Editing a nanobody against a DUF3108 domain-containing protein

A binder at this site faces two kinds of chemistry at once: an oily helix of isoleucines and phenylalanines, and neighbouring strands and loops studded with positively charged arginines. The target is a DUF3108 domain-containing protein from Saccharospirillaceae, and the binder is a nanobody. Nothing here is measured in a lab: structures are predicted, and each outcome reflects a model's rating of the interface.

Target sequence: MKLISIGLLGLLLSTGSTAANWDLMGTARDPETGSLIYREFHRVNINSDNSKTRVVEYRDEDDELMVIKTLVTPEGRPYLPELEWDDRIQSSTIIGRFNEGIYQQRIDRPDGNTVERAQLSDLQNTVLDAGFDQYLQDRMTDIIDNGRIDFDFLSLGAGRTYAFTAQLQSLNDNTIEVRVAPRSAIIRFFVDPIDLVYDRETLALQRYQGITNFRRDGSIVNAIIEYEYLTNNSTEG

Starting nanobody: DVQLVESGGGLVQPGGSLRLSCAASESIFRGALMAWYRQGPGEQRELVAVISDVGKTLYADSVKGRFTISRDNAKNMVYLLMSNLRPEDTAVYYCNRLDSEPWGQGTQVTVSS

The two are predicted to dock like this:
Amino acid sequence: MKLISIGLLGLLLSTGSTAANWDLMGTARDPETGSLIYREFHRVNINSDNSKTRVVEYRDEDDELMVIKTLVTPEGRPYLPELEWDDRIQSSTIIGRFNEGIYQQRIDRPDGNTVERAQLSDLQNTVLDAGFDQYLQDRMTDIIDNGRIDFDFLSLGAGRTYAFTAQLQSLNDNTIEVRVAPRSAIIRFFVDPIDLVYDRETLALQRYQGITNFRRDGSIVNAIIEYEYLTNNSTEG
Amino acid sequence: DVQLVESGGGLVQPGGSLRLSCAASESIFRGALMAWYRQGPGEQRELVAVISDVGKTLYADSVKGRFTISRDNAKNMVYLLMSNLRPEDTAVYYCNRLDSEPWGQGTQVTVSS
Repeated sequence: MKLISIGLLGLLLSTGSTAANWDLMGTARDPETGSLIYREFHRVNINSDNSKTRVVEYRDEDDELMVIKTLVTPEGRPYLPELEWDDRIQSSTIIGRFNEGIYQQRIDRPDGNTVERAQLSDLQNTVLDAGFDQYLQDRMTDIIDNGRIDFDFLSLGAGRTYAFTAQLQSLNDNTIEVRVAPRSAIIRFFVDPIDLVYDRETLALQRYQGITNFRRDGSIVNAIIEYEYLTNNSTEG
Repeated sequence: DVQLVESGGGLVQPGGSLRLSCAASESIFRGALMAWYRQGPGEQRELVAVISDVGKTLYADSVKGRFTISRDNAKNMVYLLMSNLRPEDTAVYYCNRLDSEPWGQGTQVTVSS
């Protein structure tokens, strides 16, 4: 039997998630009402082999944990991280792995499991969602100089890639504004663009407006996400 | 493999109606733009209609006003209600995610005068 006082131990454990442990926080709000939807807390560690591990905790408006996302980004594959998405509300997981040119996702839910895979031929221009920020940062000079770039986006839910553009919208003294949209005119009819604001000096992502990885009442949630960096520099996203 | 099962085709007189159904796995269906295509004899496969997960639709001009695409997200089903059918609507009809492979077997629709 555990003889430890639950009340005292619970108090000590509840202080374990301090702001000092996080590198950045995103606050997601409804674009029309401004109501808080969730916060996301990111921690990034560079491993001894120069791979990066990013842990993201998604917490609802009551600060309760909804999802833990873990990304492992090898040095030679910066835009296609391996993924774990642990949805504690729906009791489901997504595990994404890359092996020999194939990105494979396994989705485990209480009512069944699925596996999808995509053959990838362009590892430098194919982007998973979390590799998205790093990709645009690395390509920002091209976006500024050429006004746009084209890339392939790997959709986790679809298990395939889609052609996208990132197009310069505004370049001012302090910020760079970029719009990301599908290249297909048919898909653009259905899918709203993503609007991004970067700090011009550091290339840190300041604001994201667009679709999220969450659903409410069966519909994809759109949000404006504003990022606060809890260290004195913009670390890679 | 991706599993898509089309059904509901058949032989119908001009001016008649048919309702096609498409059963898709959750992994195909969730959050996807779902579409109906058709391929007539000796023709290329062509897009007929698209529907988003929230019910927004887009139709080919040749079927606009006669066909209605719909979906049931709880059952992972997509439907195509075809009205006022014409001989040129004769084709094998396929459903899929927009711009995706592989294809199901499709369902034959034959409109004979």

Residues are numbered sequentially along each chain, not by an antibody scheme. At the start, the nanobody's Leu33, Val50, Ser52, Lys56 and Leu58 gather around Phe190 of the target helix. Its Leu98 rests on target Ile186, and its Asp53 forms a salt bridge with target Arg215. Each trial edits the best design so far, and edits carry forward only when the variant ranks higher.

1. Changing glycine 31 to asparagine in CDR1 and valine 54 to tryptophan in CDR2 is predicted to stabilize the complex. The glycine only grazes target Arg215, whereas asparagine hydrogen-bonds to it and touches target Ile6. At position 54, valine lies against target Ser219, while the broad tryptophan ring reaches the nonpolar Ile220 in the same loop. Either edit could account for the gain, and both are kept.

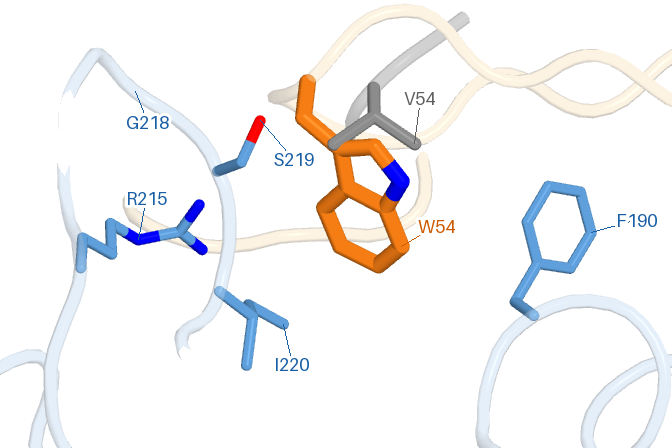
Valine 54 to tryptophan, with the old side chain in gray, the new one in orange, and target residues including Phe190, Ser219 and Ile220 in blue. In every panel, a dashed line is a polar contact in that particular model; only those that persist from model to model count as bonds in the text.

2. With leucine 33 to threonine in CDR1 and lysine 56 to glutamate in CDR2, predicted affinity is far lower. Both original side chains lie against target Phe190, and the lysine also contacts target Phe189 and hydrogen-bonds to its backbone. The variant cannot be placed reliably, so its contacts are unknown. Threonine offers less nonpolar surface and glutamate cannot donate lysine's hydrogen bond, so both are plausible causes.

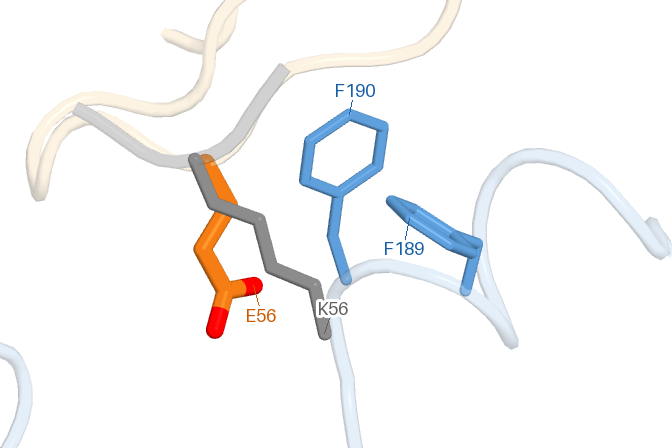
Lysine 56 to glutamate beside target Phe189 and Phe190, with the variant laid onto the earlier design's pose.

3. Aspartate 53 to tyrosine and leucine 58 to asparagine, both in CDR2, are predicted to destabilize the complex greatly. The first edit removes the charge that pairs with target Arg215. The second puts a polar amide where leucine covers target Ile186, Phe189 and Phe190. No dependable binding arrangement emerges, and the two losses cannot be weighed separately.

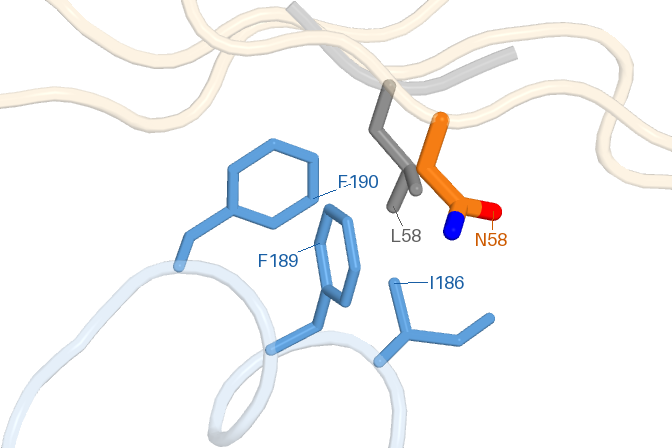
Leucine 58 to asparagine, with target Ile186, Phe189 and Phe190.

4. A variant combining leucine 33 to alanine with serine 100 to lysine, in CDR3, ranks far lower. Its position on the target is uncertain, leaving only the old contacts as a guide. Alanine is probably too short to replace leucine against target Phe190. The serine sits at the fringe of target Arg160, where a lysine could add charge repulsion.

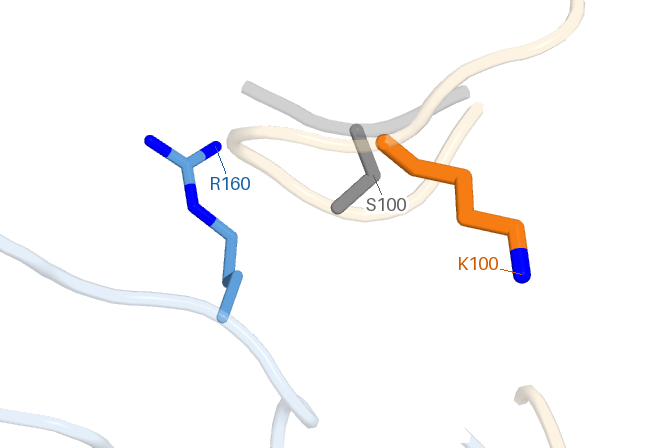
Serine 100 to lysine near target Arg160, with the variant superimposed on the earlier design's pose.

5. The predicted effect of threonine 57 to isoleucine in CDR2 and leucine 98 to valine in CDR3 is positive. Position 57 only brushes target Phe189 and Phe190, before and after. Valine retains leucine's contacts with target Ile186 and Ile187, and its backbone now hydrogen-bonds to target Arg160. The nanobody's Asp99 gains a hydrogen bond to target Ser184, although its Arg97 comes near the like-charged target Arg160. The shorter valine may let CDR3 settle better, but neither edit is tested alone. Both carry forward.

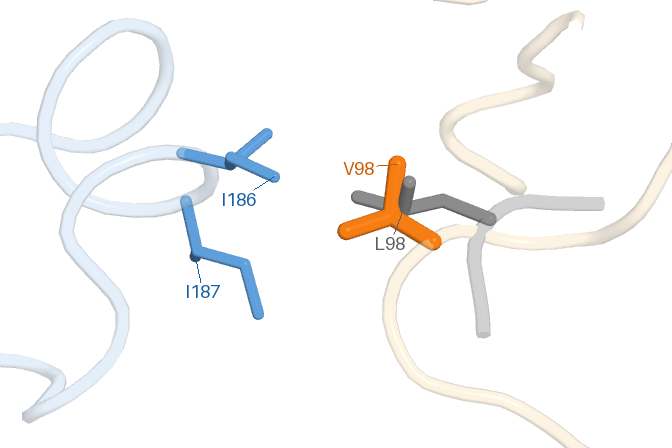
Leucine 98 to valine, with target Ile186 and Ile187.

6. Serine 27 to alanine in CDR1 leaves predicted affinity essentially unchanged. Either residue makes only marginal contact with target Glu116, suggesting that the serine hydroxyl contributes little. A salt bridge appears between the nanobody's Arg30 and that glutamate without lifting the ranking, so serine stays.

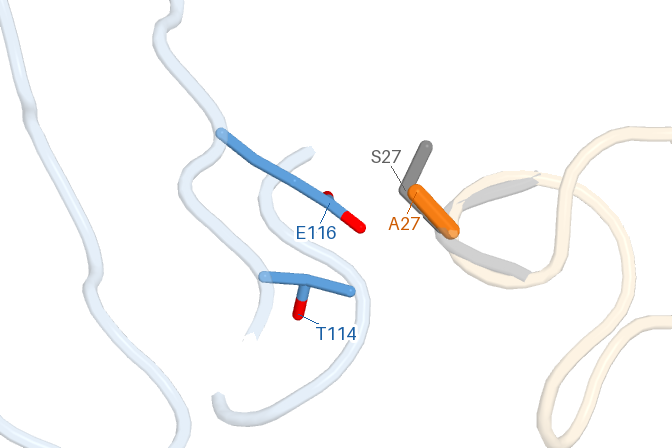
Serine 27 to alanine, with target Thr114 and Glu116.

7. With aspartate 99 to tyrosine in CDR3, the nanobody is predicted to bind more weakly. Tyrosine preserves the hydrogen bonds to target Arg160 and Ser184 and adds packing against target Ser184 and Ile187. However, the nanobody's Arg30, Leu33 and Val98 lose their packing against target Arg109, Ile187 and Ile186, respectively. Making room for the ring seems to cost more elsewhere than it gains locally, and losing a negative charge near an arginine may also matter.

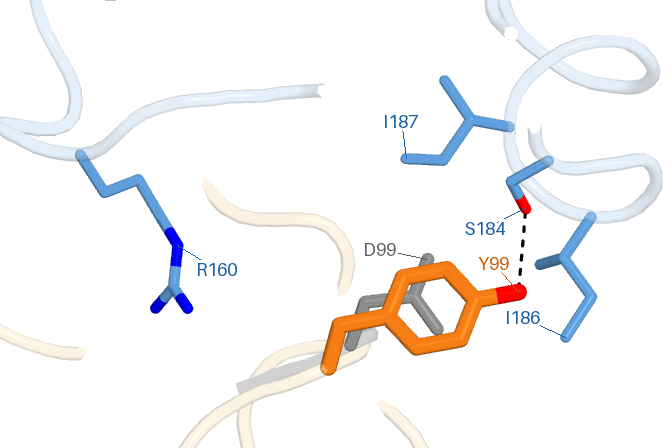
Aspartate 99 to tyrosine among target Arg160, Ser184, Ile186 and Ile187.

8. Changing aspartate 53 to serine and tryptophan 54 to serine is predicted to destabilize the complex. The aspartate pairs with target Arg215, and the tryptophan by now spans target Phe190, Ser219 and Ile220. Neither serine holds a consistent contact, and the nanobody's Arg30 slips off target Arg109. These small side chains probably lack the charge and reach to engage this surface.

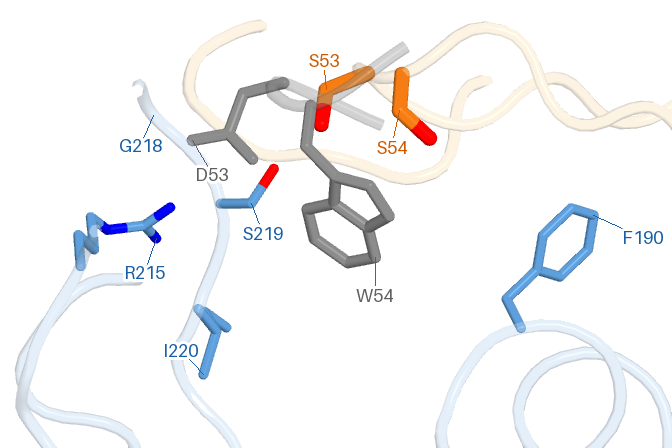
Aspartate 53 to serine and tryptophan 54 to serine, with target residues including Phe190, Arg215 and Ile220.

9. Arginine 30 to histidine in CDR1, together with aspartate 99 to asparagine, ranks lower. Histidine relieves the close approach of like charges at target Arg109 but gives up most of the packing there. Asparagine keeps the hydrogen bonds to target Arg160 and Ser184, though without aspartate's charge. The cost could come from the lost packing, the lost negative charge or both.

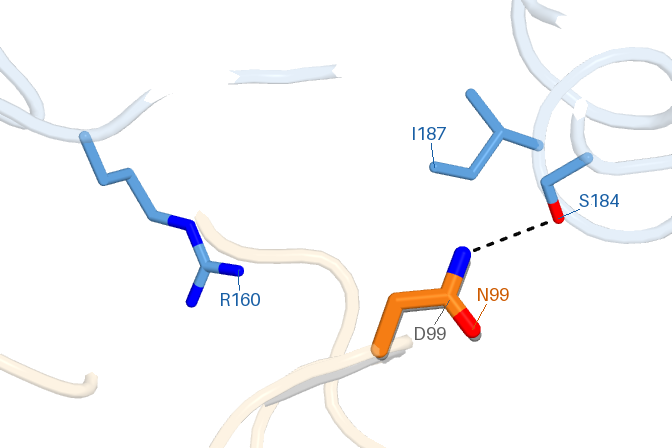
Aspartate 99 to asparagine, with target Arg160, Ser184 and Ile187.

10. Tryptophan 54 to phenylalanine lowers predicted affinity. Tryptophan bridges Phe190 on the target helix and Ser219 and Ile220 on a target loop, whereas phenylalanine only skims Phe190 and Ile220. Because this edit stands alone, it suggests that being aromatic is not enough here and that the larger double ring matters.

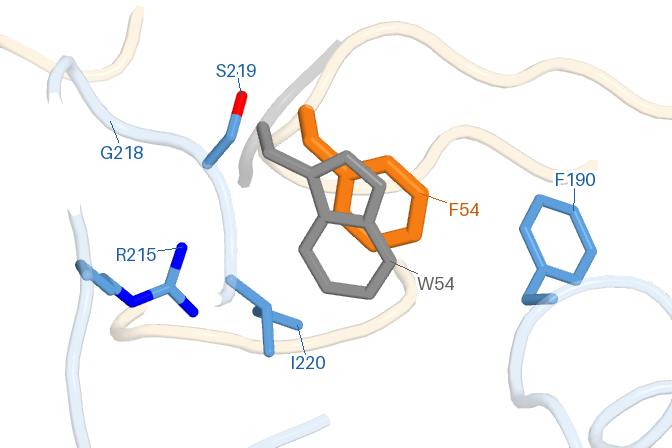
Tryptophan 54 to phenylalanine, with target residues including Phe190, Ser219 and Ile220.

11. For serine 27 to lysine and leucine 33 to methionine, the predicted effect is negative. Lysine might be expected to pair with the nearby target Glu116, but it finds no lasting partner. Methionine touches target Ile187 and Phe190 just as leucine does, while the nanobody's Arg30 moves away from target Arg109. CDR1 may be disturbed, but the contacts do not clearly explain the result.

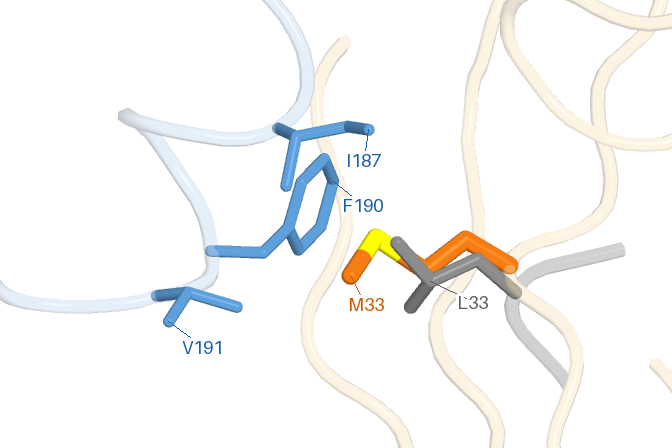
Leucine 33 to methionine, with target Ile187, Phe190 and Val191.

12. A design with tryptophan 54 to arginine and valine 98 to isoleucine is predicted to bind far more weakly. Arginine keeps only a glancing contact with target Phe190 and brings positive charge to the region of target Arg215. Isoleucine loses valine's contacts with target Arg160, Ile186 and Ile187, and its backbone bonds to target Tyr162 instead. The whole nanobody shifts, and its Arg30 and Leu33 lose contacts too. Either edit could trigger that movement.

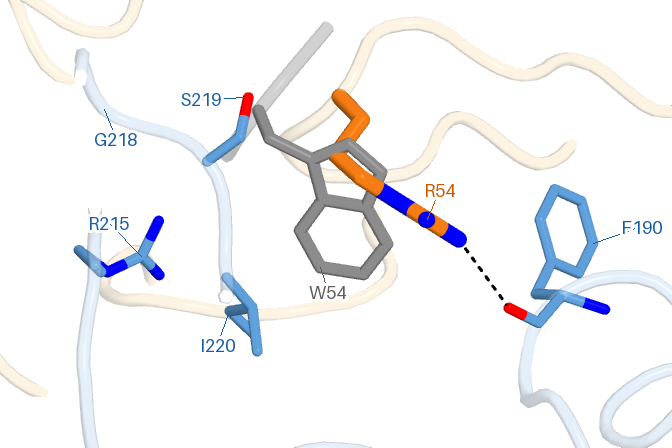
Tryptophan 54 to arginine, with target residues including Phe190, Arg215 and Ile220.

13. Aspartate 53 to tyrosine, paired with isoleucine 57 to leucine, ranks far lower. The salt bridge to target Arg215 gives way to a faint contact with target Gly218, and the nanobody's Trp54 and Arg30 lose their packing against target Ile220 and Arg109, respectively. Position 57 remains peripheral. Tyrosine, also present in trial 3, is the likelier cause, although neither trial isolates it.

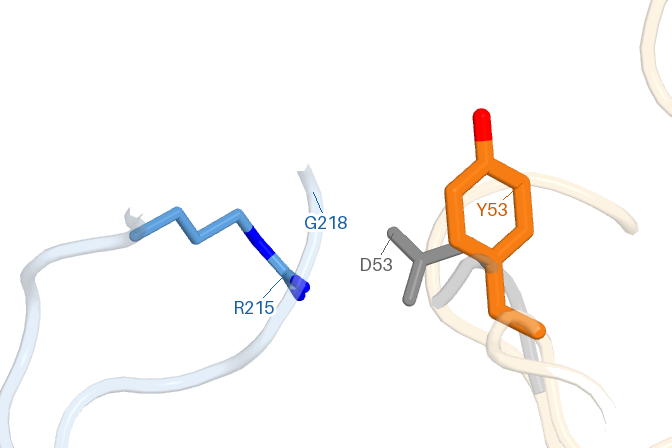
Aspartate 53 to tyrosine, with target Arg215 and Gly218.

14. With arginine 30 to leucine, the nanobody is predicted to bind more tightly. The arginine presses against target Arg109, placing positive charges together. Leucine instead lies along target Arg117 and hydrogen-bonds to it through its own backbone. The nanobody's Glu26 now meets target Val115, and its Asn31 rests on target Gly157 and bonds to that residue's backbone. Removing repulsion while retaining a packing surface probably lets CDR1 reseat, whereas the histidine in trial 9 finds no replacement contact. Leucine is kept.

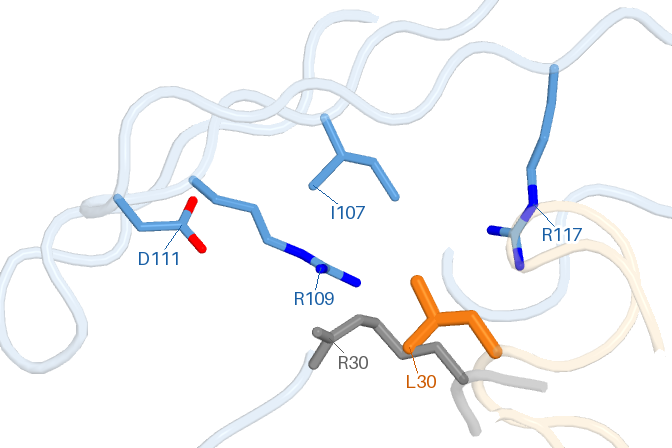
Arginine 30 to leucine among target Ile107, Arg109, Asp111 and Arg117.

15. Serine 52 to threonine in CDR2 and arginine 97 to lysine in CDR3 have a strongly negative predicted effect. Threonine still touches target Phe190, but the nanobody's Trp54 loses that ring, and its Lys56 loses both packing and the hydrogen bond at target Phe189. The original Arg97 lies against target Arg160 despite their like charges, while lysine scarcely reaches it. Threonine's extra methyl group may crowd CDR2, and lysine may be a poor substitute for arginine's flat end group.

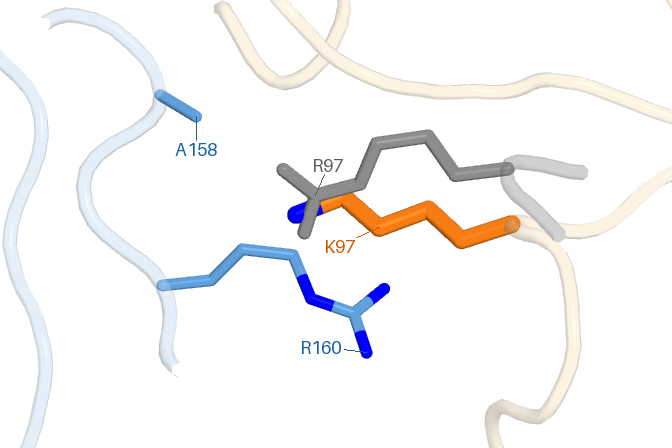
Arginine 97 to lysine, with target Ala158 and Arg160.

The best design overall comes from trial 14. It carries glycine 31 to asparagine, valine 54 to tryptophan, threonine 57 to isoleucine, leucine 98 to valine and arginine 30 to leucine. It ranks far higher than the starting nanobody, and its interface is predicted with confidence.

Final sequence: DVQLVESGGGLVQPGGSLRLSCAASESIFLNALMAWYRQGPGEQRELVAVISDWGKILYADSVKGRFTISRDNAKNMVYLLMSNLRPEDTAVYYCNRVDSEPWGQGTQVTVSS

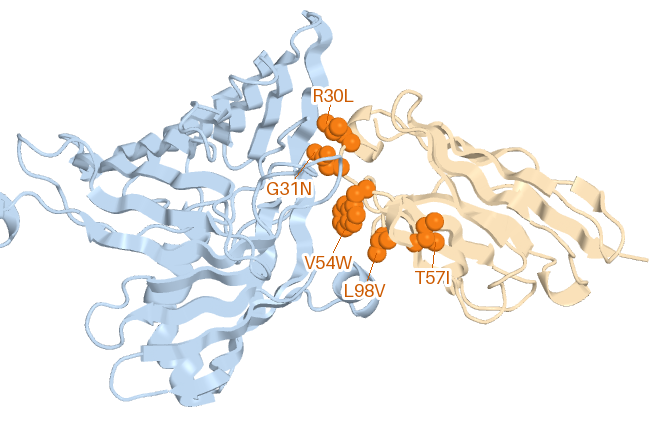
The final complex, with the target in pale blue, the nanobody in pale orange and the side chains that differ from the start as orange spheres.

The predictions favor a binder that closely covers Ile186, Ile187, Phe189 and Phe190 of the target helix. The nanobody does this with nonpolar Leu33, Leu47, Val50, Leu58 and Val98, a small Ser52, and Lys56 as a hydrogen-bond donor to the target backbone. Alongside these, the predictions favor a large tryptophan at 54 reaching target Ile220, an acidic aspartate at 53 facing target Arg215, and an uncharged leucine at 30 against target Arg117. The nanobody's polar Asn31 and Asp99 supply further hydrogen bonds.

The predictions disfavor a smaller ring at 54 and tyrosine at 99. Less certainly, because the edits come in pairs, they also disfavor small or polar replacements for the leucines at 33 and 58, charge reversal at 56, loss of the aspartate at 53, and even conservative changes at 52 and 97.